The target is a glycosyltransferase family 2 protein from Bacteroidaceae, possibly a single domain of it.

Target sequence: MNKKLVSIIMPVYQAEKFLCDTINSVLAQTYSNWELILVDDGSTDSSGEICDTYARKDNRIKVVHQLNAGQASARNSGMDLAKGDYIGFLDNDDFYYPDTVRILVIFLTILKIYT

Starting nanobody, numbered sequentially: QVQLVESGGGLVQPGGSLRLSCAASGSIFSVTLSGWYRQAPGKQRELVAHITSGGSTNYADSVKGRFTISRDNAKNTVYLQMNSLKPEDTAVYYCNELRSLFPDYDYSHGLYEVSWGQGTQVTVSS

Co-folded model of the target and the binder:
């Protein structure tokens, strides 16, 4: 199967109230060839523990813990680990619809064929 | 398809300077972020510097004040000016670009195609 790998980078900071829903939206994706890179940017709430719990349940999920350095720093840390042909950034208080990744991959593939 | 070609590496004495270039071609996608990374033998790849399409820059602490990233949009080329070079700067330097079809699209809601160059060796040795 020649599916492109999508790396989803999620900066995480003080997100204990929303983080599970956001991660679950990635787990619910109909496109299965993804990796999720959670970058815990020095959270002091339960966000870091939540990240670790999800990474133990699904081997497509990776976690980096770092001292707080801001969202841009966290995105860069995620990019250092990303192995995907495509990169997506997902904020810890947002979500993807089940077909979001699939539609975006199809759209990019179609445009490259016609260009 | 040719994406990114680095040039400008080489052997230099400590305290010397080099200018790396990264020329891009062959994509209809707009560049959102350009960066330079480096990897020394046995070490992980690390960020050196990046520059947004709007000109905002960010640098690793180890290179601040010595390295300058810049972009010439007319030439579709990103540069890394490296001054006051030290032996610990020895590494293979890679450029990358994140590209999207939609200029000015929200960074957090789309997918970006990643392109990497093949790398250029920088060696700082007395």
């Amino acid at each position: 199967m020649n599916k492109k790998l999508v790396s989803i980078i999620m900066p995480v900071y003080q997100a204990e109230k929303f983080l599970c829903d956001t991660i679950n939206s990635v787990l619910a994706q109909t496109y299965s060839n993804w990796e999720l890179i959670l970058v815990d940017d020095g959270s002091t709430d339960s966000s870091g523990e939540i990240c670790d719990t999800y990474a133990r349940k699904d081997n497509r999920i990776k976690v980096v813990h770092q001292l707080n350095a801001g969202q841009a720093s966290a995105r860069n840390s995620g990019m250092d680990l990303a192995k995907g042909d495509y990169i997506g950034f997902l904020d810890n208080d947002d979500f993807y619809y089940p077909d979001t990744v699939r539609i975006l991959v199809i759209f990019l593939t179609i445009l490259k064929i016609y260009t | 398809q040719v994406q990114l070609v680095e040039s400008g590496g080489g052997l230099v004495q400590p305290g010397g300077s080099l200018r790396l270039s990264c020329a891009a071609s062959g994509s209809i996608f707009s560049v959102t972020l350009s960066g330079w990374y480096r990897q020394a033998p046995g070490k992980q790849r690390e960020l050196v510097a990046h520059i947004t399409s709007g000109g905002s820059t960010n640098y690793a602490d180890s290179v601040k004040g010595r390295f300058t990233i810049s972009r010439d949009n007319a030439k579709n080329t990103v540069y890394l000016q490296m001054n006051s070079l030290k032996p610990e700067d020895t590494a293979v330097y890679y450029c990358n670009e994140l590209r999207s079809l939609f200029p000015d699209y929200d960074y957090s809601h789309g997918l970006y195609e990643v392109s990497w160059g093949q790398g250029t060796q920088v060696t700082v040795s007395s």

Nothing here is measured in a lab: every structure and every effect on binding is a computed prediction.

The first design is p.Leu101Val + p.Ser108Glu, both in CDR3, and its predicted effect on binding is about null. Binder residue 101 trades target Leu111 for Phe107, and the binder's own Leu111 gains contact with target Val6. Binder Ser108 only grazes target Arg75, Phe89 and Asp91, whereas glutamate presses against Asp91, bringing like charges together. A gain may be offsetting a cost, but the pair cannot be separated. Neither change is kept.

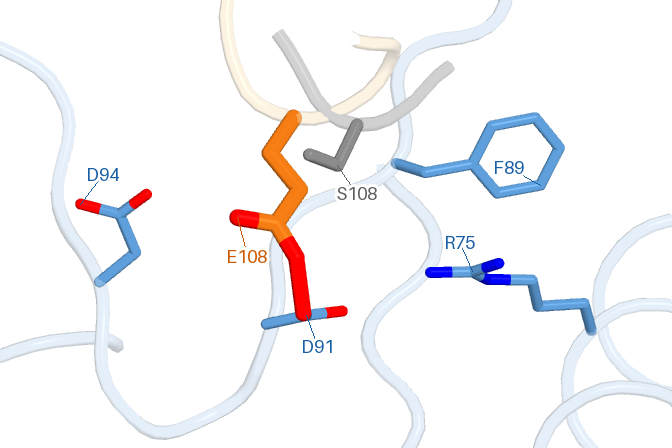
Position 108 in p.Ser108Glu, with the old side chain gray, the new one orange, and target Arg75, Phe89, Asp91 and Asp94 blue. Here and below, any dashes link polar atoms that lie close in one sampled model; only those that persist from model to model count as bonds in the text.

The p.Ile28Asp form is predicted to perform worse than the best design so far. Ile28, in CDR1, rests against Thr115 at the end of the target chain. With aspartate, no reliable pose emerges, so its contacts are unknown. A short, charged side chain plausibly cannot replace that nonpolar packing. Isoleucine stays.

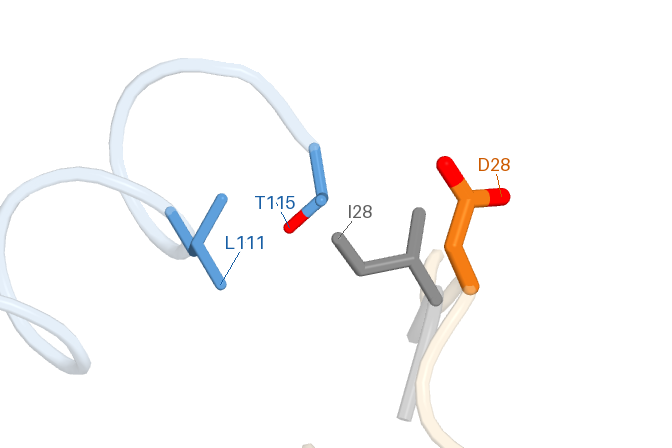
The p.Ile28Asp change near target Leu111 and Thr115.

After p.Leu98Gln, modelled binding moves sharply downward. Leu98, in CDR3, lies against target Met79, on a helix, and Phe89, on a strand. Both are hydrophobic, and a polar amide is probably a poor partner for them. The variant cannot be placed with confidence and is dropped.

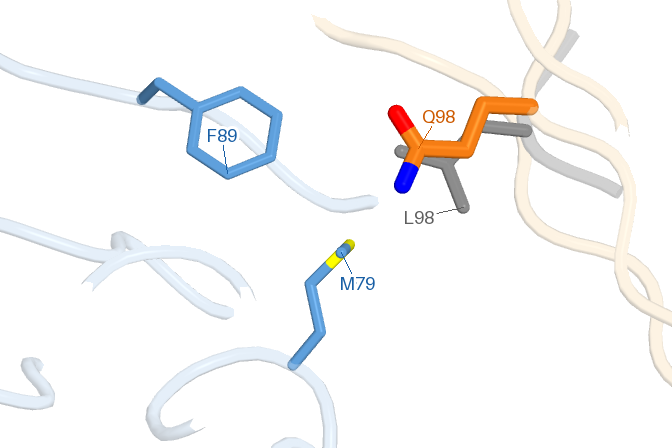
The p.Leu98Gln change beside target Met79 and Phe89.

The p.Leu98Ile variant looks like a worse binder in the prediction, and its pose is uncertain. Isoleucine matches leucine in size and hydrophobicity but branches closer to the backbone. This suggests that shape also matters for fitting against target Met79 and Phe89. Leucine is retained.

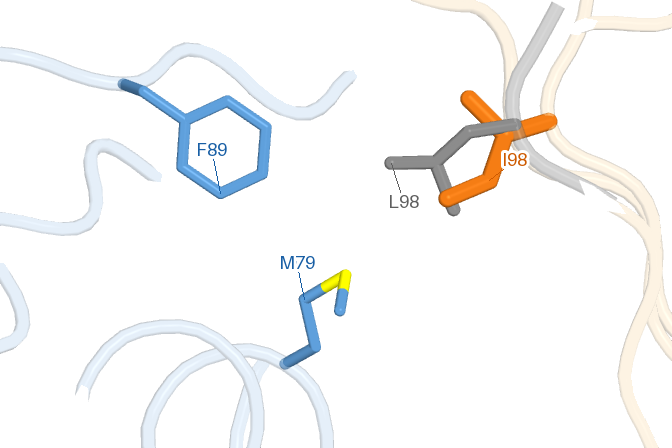
The p.Leu98Ile change beside target Met79 and Phe89.

The binder is next changed by p.Leu98Glu, and a large predicted impairment follows. No dependable pose is found. Holding a carboxylate against target Met79 and Phe89 would strip it of water without supplying a partner for its charge, a likely cost. The change is discarded.

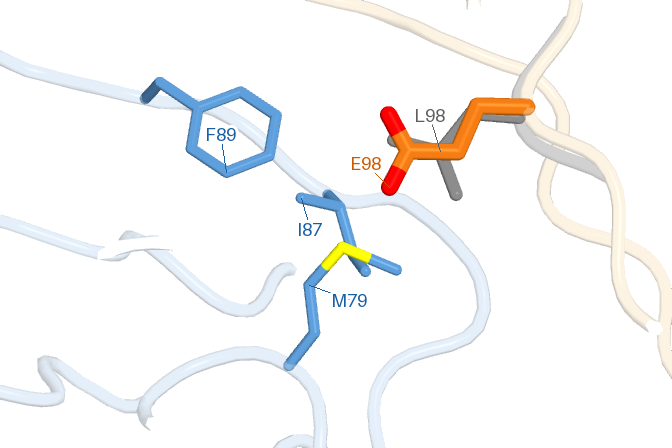
The p.Leu98Glu variant laid onto the earlier design's pose, with target Met79, Ile87 and Phe89.

Following p.Leu98Val, computed affinity decreases steeply, again without a trustworthy pose. Valine branches early like isoleucine and is also shorter, so it may fail to span target Met79 and Phe89. The starting sequence remains the best design so far.

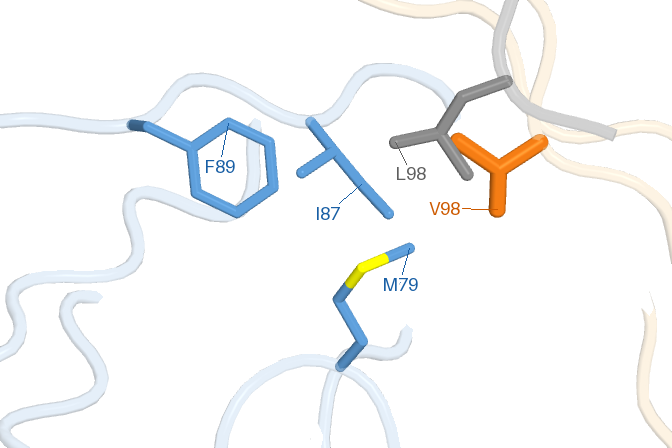
The p.Leu98Val change with target Met79, Ile87 and Phe89.

For p.Leu111Phe, in CDR3, the predicted effect on binding is favorable. Binder Leu111 touches the target's helical Leu104 and Leu108. Phenylalanine keeps these and also reaches Val105 on the helix and Val6, Tyr86 and Gly88 on the strands. The larger ring appears to fill a hydrophobic pocket that leucine only partly occupies.

Hydrogen bonds also appear elsewhere: from binder Arg45 to the backbone of target Ala82, from the backbone of binder Leu47 to target Asp80, and between the backbones of binder Gly110 and target Phe89. Phe111 is carried forward.

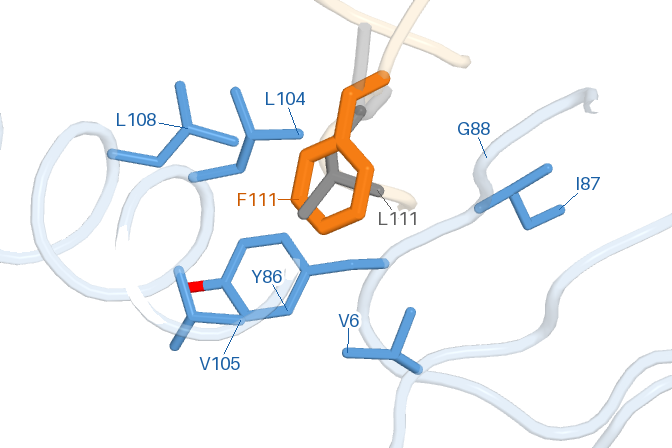
The p.Leu111Phe change among target Val6, Tyr86, Ile87, Gly88, Leu104, Val105 and Leu108.

The p.Phe111Tyr form performs worse in the prediction than the best design so far. Tyrosine keeps target Gly88 and Leu104 and meets Tyr96, but gives up Val6, Tyr86, Val105 and Leu108. Elsewhere, binder Phe102 gains target Phe107, while binder Phe29 loses target Lys112. The added hydroxyl probably suits the nonpolar pocket poorly and displaces the ring. Phenylalanine stays.

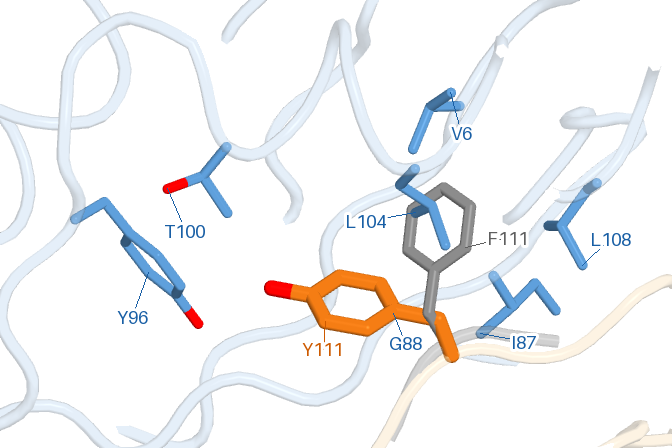
The p.Phe111Tyr change among target Val6, Ile87, Gly88, Tyr96, Thr100, Leu104 and Leu108.

With p.Asn58Asp, modelled binding moves upward. Asn58, in CDR2, hardly reaches the target's helical Asn76, while aspartate forms a hydrogen bond with it. The two side chains are nearly the same size, but a carboxylate is a stronger acceptor for the target's amide, which may explain the gain. Asp58 joins Phe111 in the best design so far.

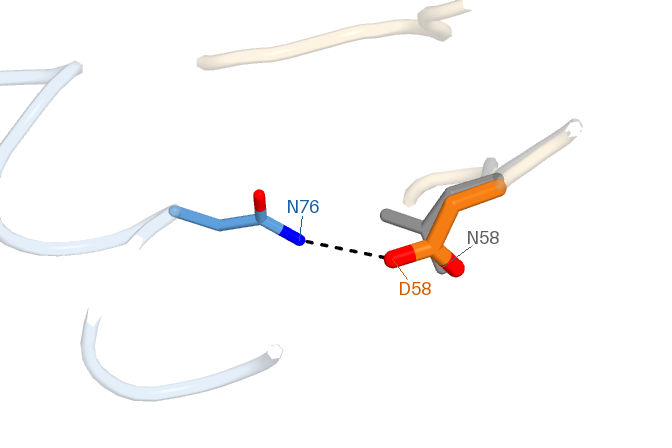
The p.Asn58Asp change beside target Asn76.

The p.Phe111Ile variant looks like a worse binder by computation. Isoleucine holds on to target Gly88 and Leu104 and picks up Val101, but loses Val6, Tyr86 and Leu108. Hydrogen bonds from binder Arg45 to the backbone of target Asp80, and from binder His109 to target Asp91, also disappear. A smaller, branched side chain seems unable to fill the pocket as the flat ring does, and it is not kept.

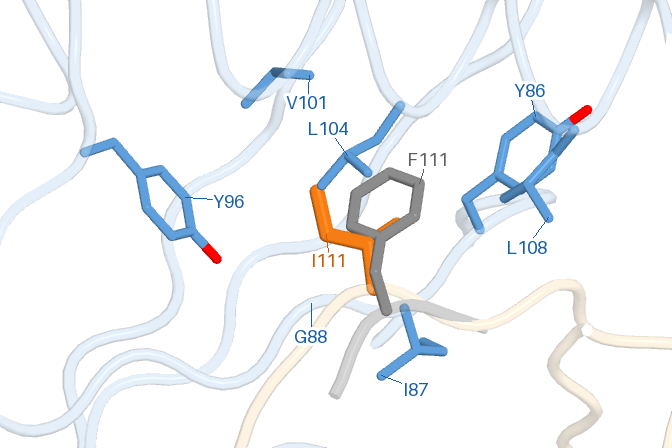
The p.Phe111Ile change among target Tyr86, Ile87, Gly88, Tyr96, Val101, Leu104 and Leu108.

The binder is then changed by p.Leu101Ala, and the predicted result is enhanced binding. This CDR3 residue switches from target Leu111 to Phe107, while binder His50 loses a hydrogen bond to target Asn76. The contacts do not clearly explain the gain. Valine makes the same switch in the first design without a net benefit, though it is paired there with another change. Ala101 is carried forward.

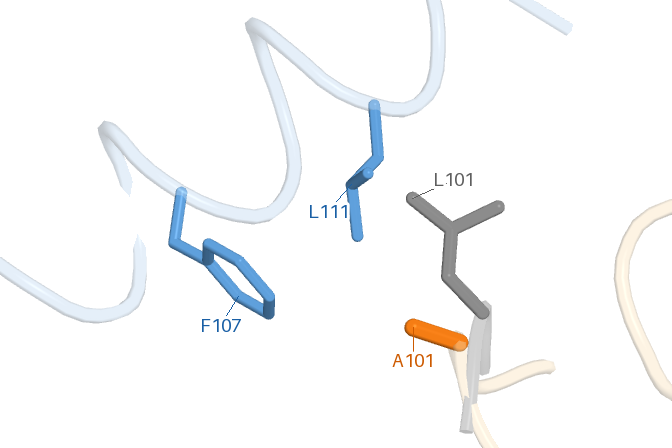
The p.Leu101Ala change near target Phe107 and Leu111.

When p.Leu98Ile is applied to this updated binder, computed affinity decreases greatly. Leucine still sits on target Met79 and Phe89, and isoleucine again yields no reliable pose. The gains elsewhere do not appear to relax the need for leucine's shape, so Leu98 stays.

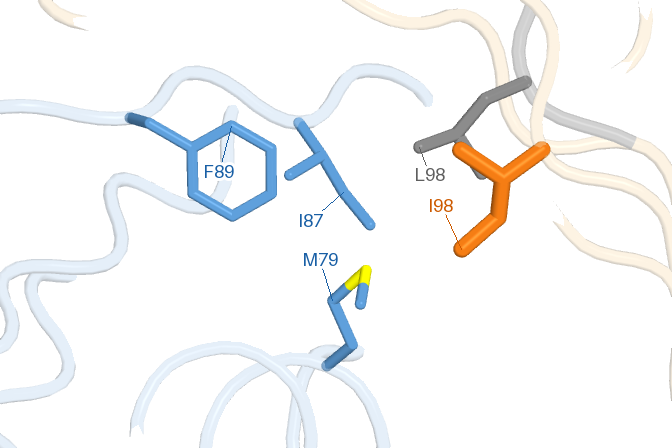
The p.Leu98Ile change in the updated binder, with target Met79, Ile87 and Phe89.

For p.Val114Glu, the predicted effect on binding is strongly unfavorable. Val114, in CDR3, makes a backbone-to-backbone hydrogen bond with target Asp85 and lies against Asp85, Tyr86 and Ile87. The glutamate variant has no well-defined pose. Valine favors the extended backbone that such pairing uses, whereas glutamate would put a negative charge near Asp85 and the nonpolar Ile87. Either difference could contribute, and valine is retained.

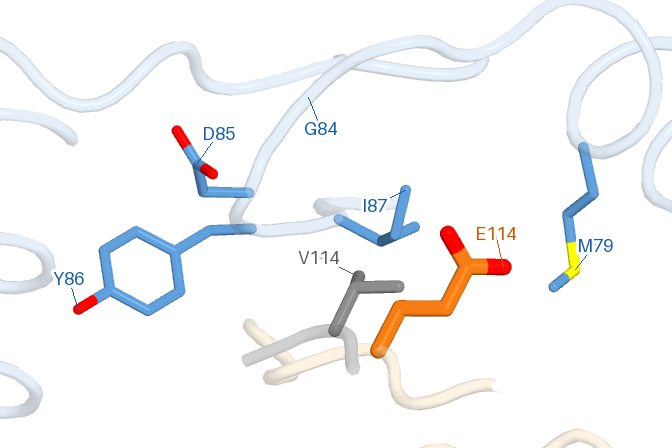
The p.Val114Glu change with target Met79, Gly84, Asp85, Tyr86 and Ile87.

The p.Ser108Ile + p.Tyr112Phe form is predicted to perform worse than the best design so far. Binder residue 108 touches target Arg75 both before and after. Binder Phe112, like the tyrosine, pairs its backbone with target Ile87 and leans on Phe89. These unchanged contacts leave the decline unexplained, and it cannot be assigned to either CDR3 change. Both are dropped.

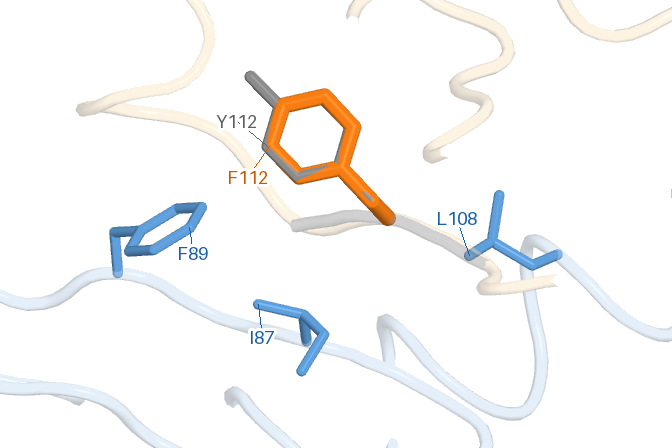
The p.Tyr112Phe change with target Ile87, Phe89 and Leu108.

After p.Leu33Val + p.Ser108Gly, modelled binding moves upward. Binder residue 33, in CDR1, has no steady contact with the target as either leucine or valine. Binder Ser108 rests on target Arg75, while glycine only brushes Arg75 and Phe89. Framework Gln44 gains a hydrogen bond to the backbone of target Asp80. The smaller residues may let the binder settle differently, but neither change is tested alone. Both are carried forward.

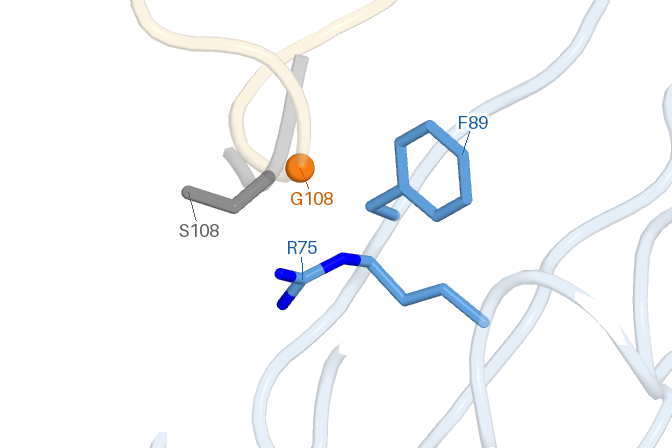
The p.Ser108Gly change near target Arg75 and Phe89.

In this background, the p.Phe111Ile variant looks like a far worse binder in the prediction. Isoleucine keeps target Tyr86 and Leu104 and touches Gly88, but loses Val6, Val105 and Leu108. As before, it seems to leave part of the pocket unfilled. Phe111 stays.

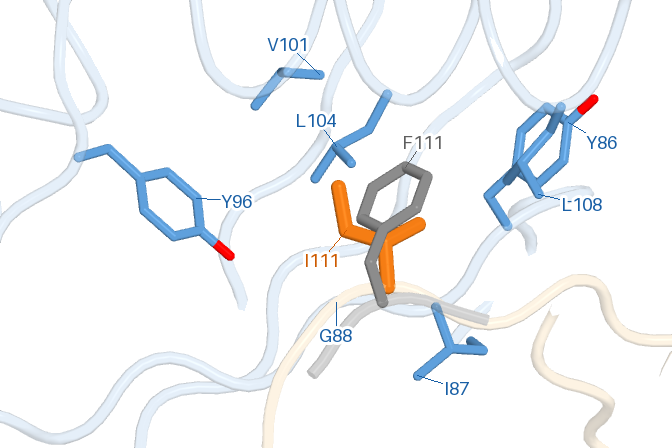
The p.Phe111Ile change in this background, among target Tyr86, Ile87, Gly88, Tyr96, Val101, Leu104 and Leu108.

The best design overall is p.Leu33Val + p.Asn58Asp + p.Leu101Ala + p.Ser108Gly + p.Leu111Phe. It is predicted to bind far better than the starting nanobody, with a confidently modelled interface.

Final sequence: QVQLVESGGGLVQPGGSLRLSCAASGSIFSVTVSGWYRQAPGKQRELVAHITSGGSTDYADSVKGRFTISRDNAKNTVYLQMNSLKPEDTAVYYCNELRSAFPDYDYGHGFYEVSWGQGTQVTVSS

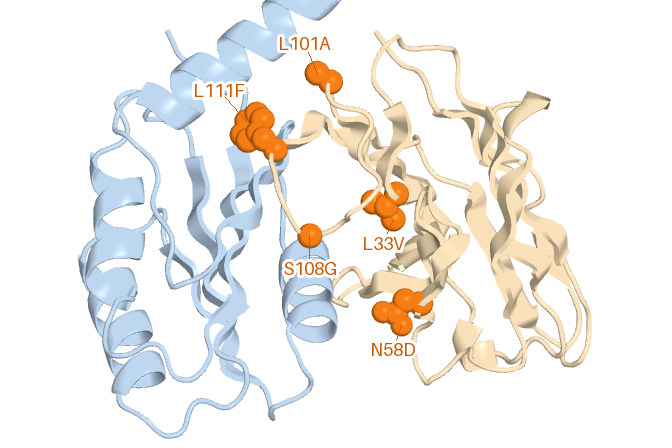
The whole final complex, with the target pale blue, the binder pale orange, and side chains that differ from the start as orange spheres.

The predictions favor a CDR3 that runs along a target strand, with binder Gly110, Tyr112 and Val114 pairing their backbones with target Phe89, Ile87 and Asp85. Around this pairing they favor closely fitted hydrophobic side chains: binder Phe111 in the pocket formed by target Val6, Tyr86, Leu104, Val105 and Leu108, binder Leu98 on target Met79 and Phe89, and binder Val114 against target Ile87. In CDR1, Ile28 covers target Thr115, and Phe29 lies on target Leu108, Leu111 and Lys112.

Polar contacts complete the modelled interface. Aspartate is favored at binder position 58, facing target Asn76. Binder Glu113 forms a salt bridge with target Lys112, and framework Gln44, Arg45 and Leu47 hydrogen-bond around target Asp80, though these positions are never varied. Alanine is favored at binder position 101, while Val33 and Gly108 are supported only as a pair.

The predictions disfavor acidic side chains at binder positions 28, 98 and 114, glutamine, isoleucine or valine at 98, and tyrosine or isoleucine at 111. At 98 and 111, hydrophobicity alone appears insufficient, and the side chain's shape has to match the target.